An arginine flanked by two tyrosines sits in one of the strands of today's target, an Arc-like DNA binding domain-containing protein from Lactobacillaceae. Arginine is a versatile residue to find on a surface, with a positive charge, several hydrogen bond donors and a flat face for packing.

Here is the target: MAEDKKKFLLRLDQDLYDHLSETAQQKNRSINAHIEHILEESVKGKSFEQRQITGQVVNGKDIDQNTGLVQVRGIYYRYLTSDNSLAEEAAQYAIVDAVGNILTLRKI

And here is our starting binder, a nanobody of 121 residues: QVQLVESGGGVVQPGRSLRLSCAASGFTSSIDIMGWYRQAPGKQRELVARIQIDLDRINYADSVKGRFTISRDNSKNTMYLQMNSLKPEDTAVYYCAAVILRSLSDPEIHWGQGTQVTVSS

Structure prediction before any mutation:
């Protein structure tokens, strides 16, 4: 499909690198994995507010079964149905789980 | 720069099989969803099969369940659609698509140019 990771040159002050390397070692991570984890947590800081999304209801008309996306409060997510069915425009779905950019939907 | 190229279409008799390929190139971001879609003359484009790239979850349209199989070869950046027991109603232009979600902006949706599949006696 696509390439796994975007590559770019990151230049860091030595003091910052030393701190990252030390904390990566403490957590048994490579420096690259550690930096990626920190960046993911920073991005998730905005997504944490969205983790309270469980329990909300979406209408089938707001689900795009062709693209596999649903929009909730202006943000696009991937979705899975709990029974692996295609979304139906006339149905309603409860959000029963949210992990990363994926919502799990259960037909009501 | 990003490109999806379908191949494998053609004219076949009912009951026969075809295998479509979709080669992806030029993508610098990870693709979240890939899928096959089709459009018959005078109809809207409809989903045939969709795969979540980082999950083992696949959805098929009811009209193709049991006859079509979607698969991937990550080493070649290629998605396939095996179409068995073809019927005249499967006649359409088949498109592959790739969806890239972005945290801070609208999703990117990329389409191939399409490949014609014609099933006729």
């Amino acid at each position: 499909m696509a390439e796994d990771k975007k590559k770019f040159l990151l230049r860091l002050d030595q003091d910052l690198y030393d701190h990252l390397s030390e904390t990566a070692q403490q957590k048994n991570r490579s420096i690259n994995a550690h930096i990626e984890h920190i960046l993911e947590e920073s991005v998730k800081g905005k997504s944490f507010e969205q983790r309270q999304i469980t329990g909300q209801v979406v209408n089938g008309k707001d689900i795009d079964q062709n693209t596999g996306l649903v929009q909730v409060r202006g943000i696009y997510y991937r979705y899975l149905t709990s029974d692996n069915s295609l979304a139906e425009e006339a149905a309603q779905y409860a959000i029963v789980d949210a992990v990363g950019n994926i919502l799990t939907l259960r037909k009501i | 720069q990003v490109q999806l190229v379908e191949s494998g279409g053609g004219v076949v008799q009912p009951g026969r099989s075809l295998r479509l390929s979709c080669a992806a190139s030029g993508f610098t971001s990870s693709i979240d969803i890939m899928g096959w879609y089709r459009q018959a003359p005078g109809k809207q484009r409809e989903l045939v099969a969709r795969i979540q790239i980082d999950l083992d979850r696949i959805n098929y349209a009811d009209s193709v369940k049991g006859r079509f199989t979607i698969s991937r070869d990550n080493s070649k950046n290629t998605m396939y659609l095996q179409m068995n027991s073809l019927k005249p109603e499967d006649t359409a232009v088949y498109y592959c698509a790739a969806v890239i979600l972005r945290s801070l902006s609208d999703p990117e949706i990329h389409w191939g140019q399409g490949t014609q599949v014609t099933v006729s006696s």

Every structure and effect you will hear about is a model's prediction, and none has been checked at the bench. Residues are numbered sequentially along each chain, with no antibody numbering scheme. Each mutant is built on the running best and compared with it. At the outset that is the starting design, which the model cannot place reliably on the target.

Our first mutant has threonine in place of Ser30 in CDR1, tryptophan in place of Arg50 in CDR2, and, in CDR3, isoleucine in place of Leu101 and lysine in place of Pro107. We have no dependable contacts for the old residues. It would seem that these mutations leave predicted affinity lower. The mutant's placement is uncertain too, so we cannot say why.

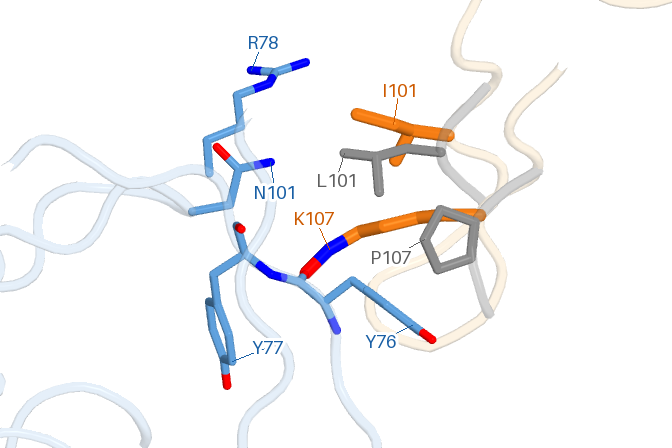
Isoleucine in place of Leu101 and lysine in place of Pro107, with the old binder laid onto the new pose, old side chains gray, new ones orange, and target Tyr76, Tyr77, Arg78 and Asn101 blue. In every panel, a dashed line is a polar contact in that particular model; a bond that most other predictions lack is treated as absent in the text.

Next come aspartate in place of Thr28 and glutamate in place of Ile33 in CDR1, with glutamate in place of Asp54 and threonine in place of Asn59 in CDR2. Predicted binding after these mutations: reduced, tentatively. They add negative charge, but without a trustworthy pose we cannot tie the loss to that.

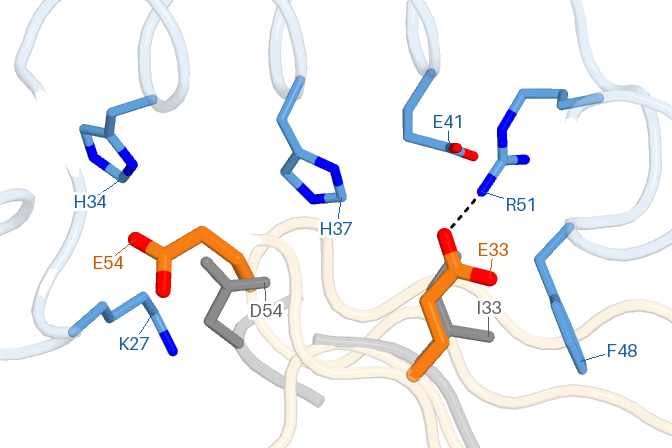
Glutamate in place of both Ile33 and Asp54, with the old binder laid onto the new pose, and target residues including Lys27, His34, His37 and Arg51.

Now take glutamine in place of Arg57 in CDR2, which removes a charge but stays polar. This variant is expected to bind about as well as the running best. Its position on the target remains unsettled, and we leave it behind.

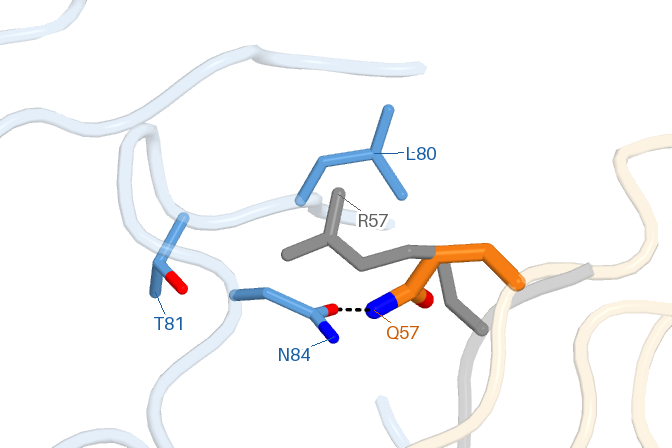
Glutamine in place of Arg57, with target Leu80, Thr81 and Asn84.

Valine in place of Ile33 trims one carbon from a CDR1 side chain. In the model, this leaves binding essentially unchanged. No convincing pose emerges, and isoleucine stays.

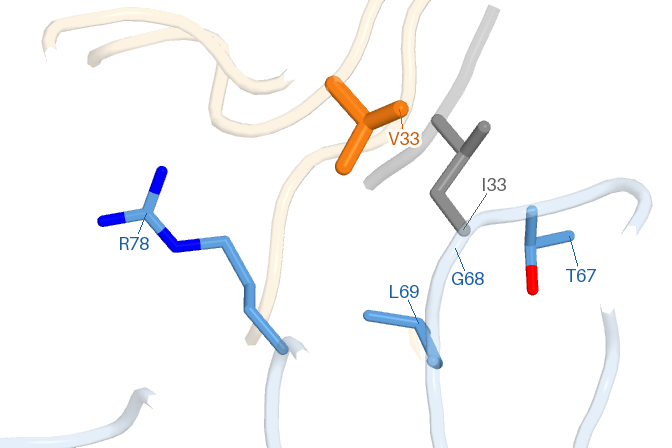
Valine in place of Ile33, with target Thr67, Gly68, Leu69 and Arg78.

What about tryptophan in place of Asp106, trading a small acid in CDR3 for a large aromatic? It would seem to leave computed affinity lower. We have no reliable contacts, before or after, to explain the drop.

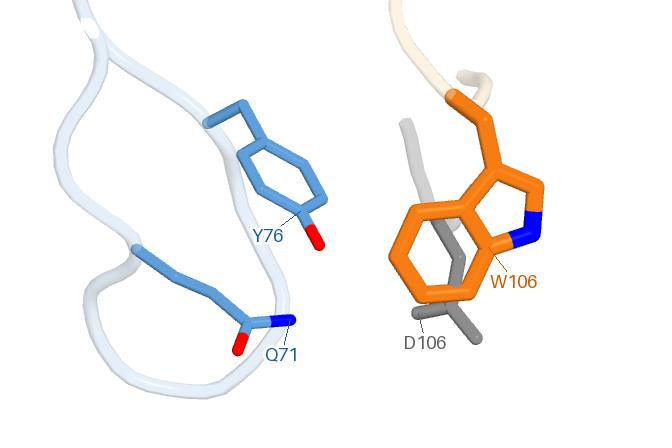
Tryptophan in place of Asp106, with target Gln71 and Tyr76.

Phenylalanine in place of Leu55 keeps this CDR2 position hydrophobic while enlarging it. Predicted binding after the swap: unchanged, tentatively. The docking is still ambiguous, and we keep leucine.

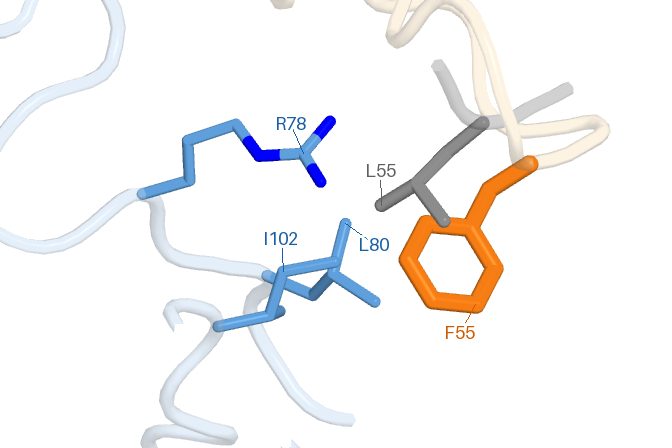
Phenylalanine in place of Leu55, with target Arg78, Leu80 and Ile102.

In the same loop, consider tyrosine in place of Arg57. By prediction, this variant should bind about as well as the running best. It too lacks a clear pose, so we continue from the starting design.

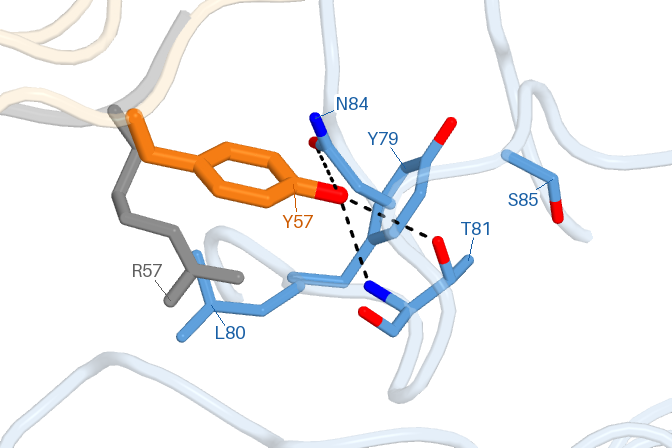
Tyrosine in place of Arg57, with target Tyr79, Leu80, Thr81, Asn84 and Ser85.

Over in CDR3, we have tyrosine in place of Leu101, a residue with no established partners. This mutation greatly strengthens predicted binding, and the mutant becomes the running best. The nanobody now has a definite pose, in which its Tyr101 hydrogen bonds to the backbone of target Thr67 and rests against target Leu69 and Arg78. Tyrosine plausibly suits this spot because it does two jobs: its ring offers a broad surface to those side chains, while its hydroxyl makes a bond that an aliphatic residue cannot.

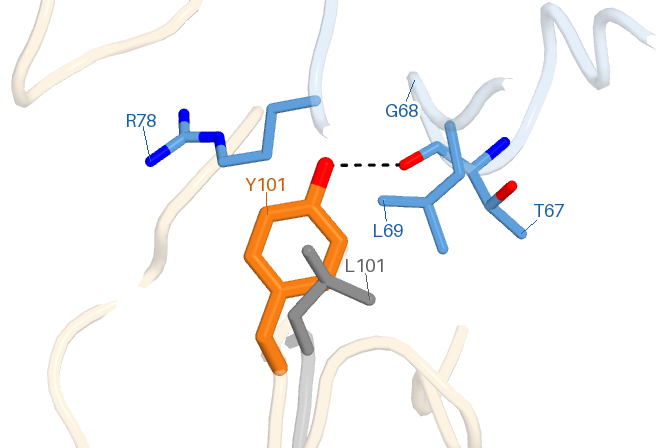
Tyrosine in place of Leu101, with the old binder laid onto the new pose, and target Thr67, Gly68, Leu69 and Arg78.

Next door comes lysine in place of Arg102, which makes no lasting contact with the target. It would seem that this leaves predicted affinity about where it was. Lysine finds no regular partner either, so we are probably just exchanging positive charges outside the interface. Arginine stays.

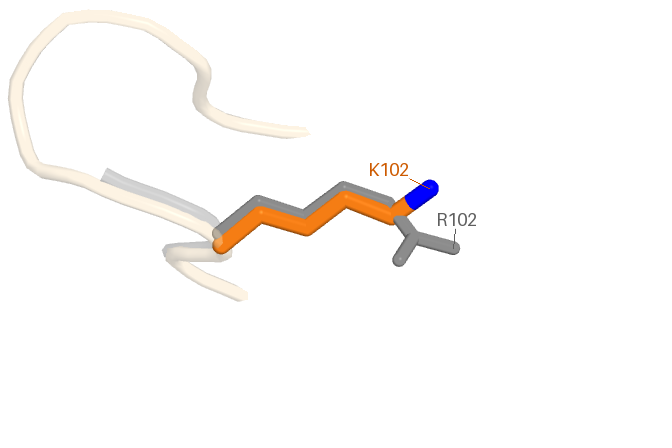
Lysine in place of Arg102, with no target residue near enough to draw.

The next mutant spans all three loops: isoleucine in place of Thr28, methionine in place of Gln52, glutamine in place of Arg57 and tyrosine in place of Glu108. The binder's Thr28 and Glu108 have no consistent contacts. In CDR2, Gln52 hydrogen bonds to target Arg78 and the backbone of target Tyr79. Arg57 lies against target Leu80 and hydrogen bonds to the target's Asn84 and Thr81 backbone.

Predicted binding after these mutations: sharply reduced. The model can no longer place the nanobody with confidence. The CDR2 changes are natural suspects, being at the interface, but we cannot assign the loss to any one mutation.

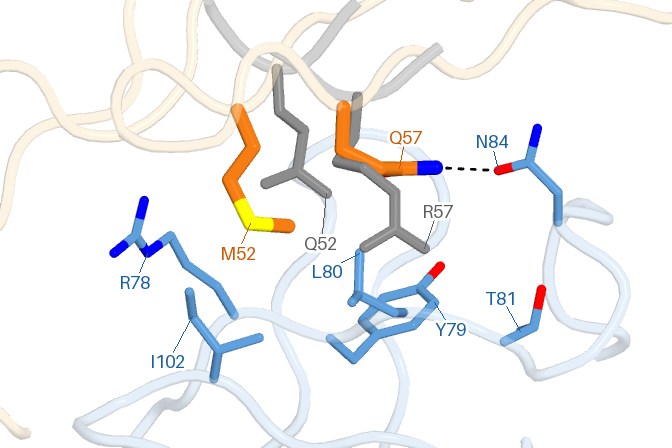
Methionine in place of Gln52 and glutamine in place of Arg57, with target Arg78 through Thr81, Asn84 and Ile102.

Now consider lysine in place of Asp32, a CDR1 residue that only grazes target Arg78. This variant is expected to bind more tightly than the running best, and it takes over that role. Lysine also just brushes the arginine, so the contacts do not explain the gain. Local charge pairing would have suggested the opposite result.

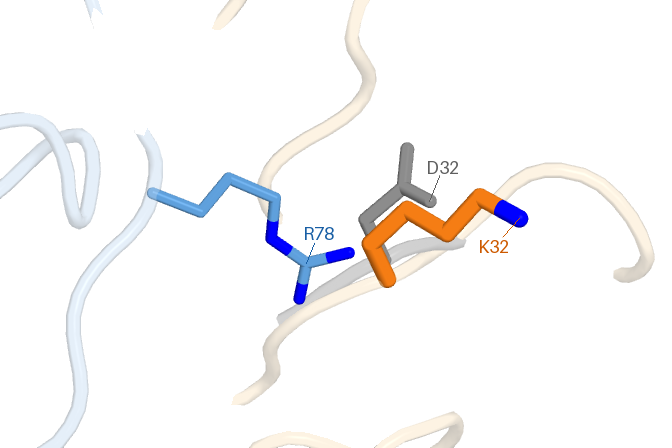
Lysine in place of Asp32, with target Arg78.

On this background we revisit tyrosine in place of Arg57, where the arginine still meets the target's Leu80, Asn84 and Thr81 backbone. The mutation weakens modelled binding. Yet tyrosine keeps those interactions, and adds both packing against target Asn84 and a hydrogen bond to its backbone. The contacts leave the loss unexplained, and they remind us that a busier interface need not be a better one.

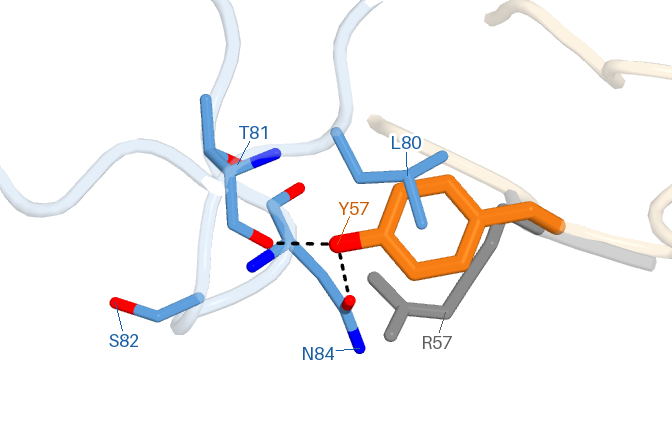
Tyrosine in place of Arg57, with target Leu80, Thr81, Ser82 and Asn84.

Then we have glycine in place of Leu55 and asparagine in place of Arg57 in CDR2, with aspartate in place of Ser105 and leucine in place of Ile109 in CDR3. Leu55 nestles against target Arg78, Leu80 and Ile102, and Arg57 holds the partners we just met. Ser105 touches target Tyr76, while Ile109 leans on target Asn66 and Thr67.

It would seem that this combination leaves predicted affinity far lower, and the pose becomes unreliable. Glycine removes a hydrophobic side chain, and asparagine may be too short to reach arginine's partners, though neither effect is isolated here.

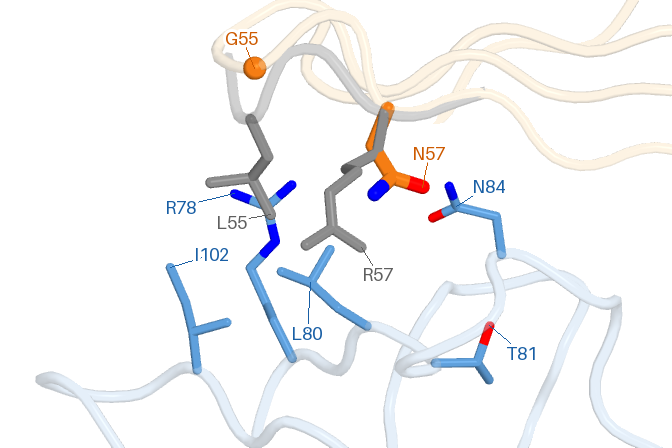
Asparagine in place of Arg57 and glycine in place of Leu55, with the mutant laid onto the earlier pose, and target Arg78, Leu80, Thr81, Asn84 and Ile102.

Now take aspartate in place of Ile109 alone, changing the side chain that covers target Asn66 and Thr67. Computed binding after this mutation: greatly reduced. Aspartate makes only glancing contact with that threonine, and over in CDR2, Arg57 loses its hydrogen bonds to target Thr81 and Asn84. A short, charged group probably cannot replace isoleucine's packing, and the disturbance appears to spread across the interface.

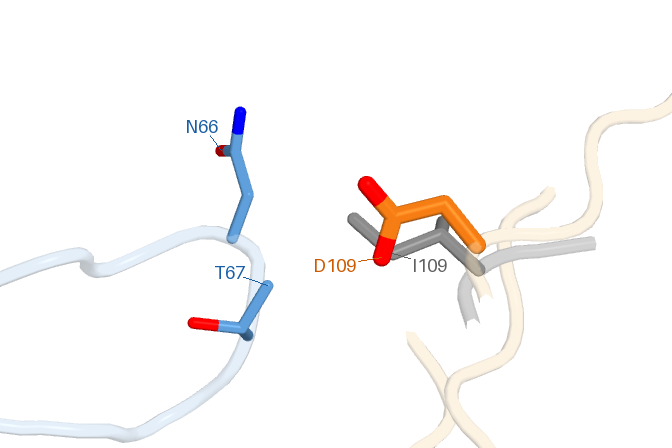
Aspartate in place of Ile109, with target Asn66 and Thr67.

Another mutant combines alanine in place of Ser29 in CDR1 with isoleucine in place of Gln52, glycine in place of Asp56 and glutamine in place of Arg57 in CDR2. Ser29 and Asp56 have no persistent contacts. Gln52 bonds to target Arg78 and Tyr79, and Arg57 engages target Leu80, Thr81 and Asn84.

According to the model, this variant should bind more tightly than the running best, so all four mutations go forward. The binder's Ala29 and Gly56 remain without partners. Its Ile52 gives up the hydrogen bonds and only skims target Arg78, Tyr79 and Leu80, while Gln57 preserves arginine's interactions and also packs against target Asn84. The bonds from position 52 appear dispensable in this setting, but no single mutation can take the credit.

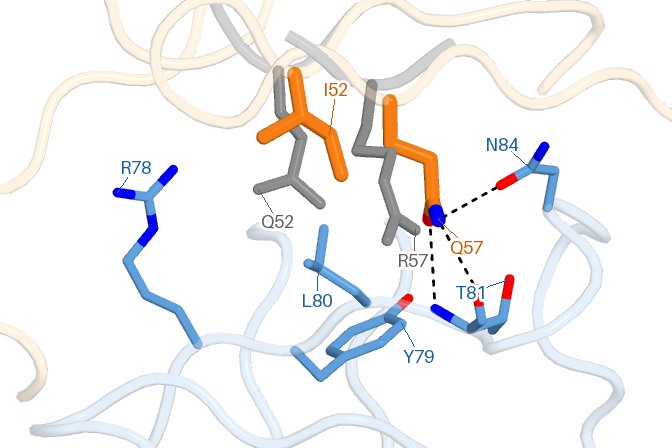
Glutamine in place of Arg57 and isoleucine in place of Gln52, with target Arg78 through Thr81 and Asn84.

Consider asparagine in place of Asp54, the CDR2 residue that forms a salt bridge with target Arg78. This mutation severely weakens predicted binding. Asparagine holds no stable contact, and the binder also loses the packing of Leu55 on target Arg78 and of Leu104 on target Tyr77. Since asparagine is almost the same size as aspartate, the missing charge is the likely cause.

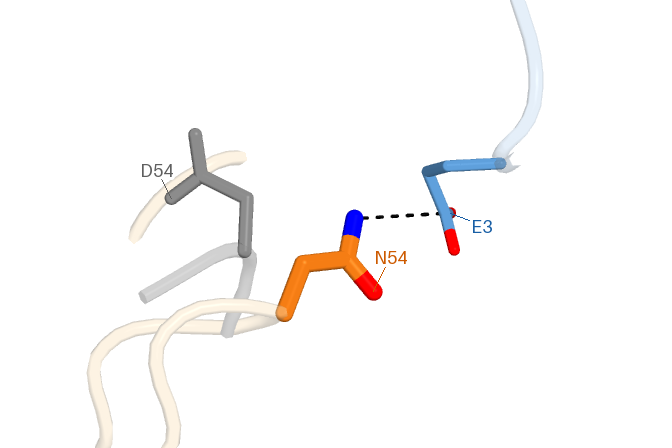
Asparagine in place of Asp54, with the old binder laid onto the new pose, and target Glu3.

Our best design overall therefore carries Ala29, Lys32, Ile52, Gly56, Gln57 and Tyr101. It has a confidently modelled interface and is predicted to bind far better than the start.

Here is its sequence: QVQLVESGGGVVQPGRSLRLSCAASGFTASIKIMGWYRQAPGKQRELVARIIIDLGQINYADSVKGRFTISRDNSKNTMYLQMNSLKPEDTAVYYCAAVIYRSLSDPEIHWGQGTQVTVSS

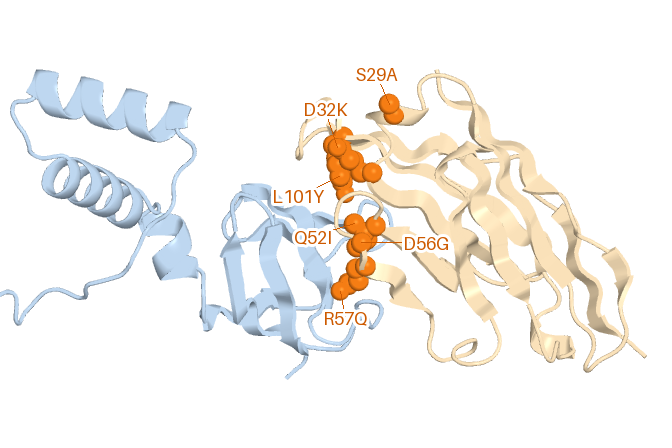
The whole final complex, with the target pale blue, the binder pale orange, and side chains that differ from the start as orange spheres.

So what does this target want? The predictions favor a binder that surrounds target Arg78, with aspartate at position 54 to pair with its charge, a hydrophobic side chain such as leucine at 55 alongside, and tyrosine at 101 to pack against it while reaching the backbone of target Thr67.

Around that core, they favor isoleucine at binder position 109 against the target's Asn66 and Thr67 loop, and a flexible polar residue at 57, glutamine or arginine, to bond with target Thr81 and Asn84. Lysine is preferred to aspartate at 32, for reasons that remain unclear. The binder's Leu104 also covers target Tyr76 through Arg78, and its framework Tyr37 bonds to target Asn66, though neither was varied.

The changes to avoid, on these predictions, are neutralizing the binder's Asp54, putting aspartate at 109, and placing tyrosine at 57, however attractive its extra contacts look.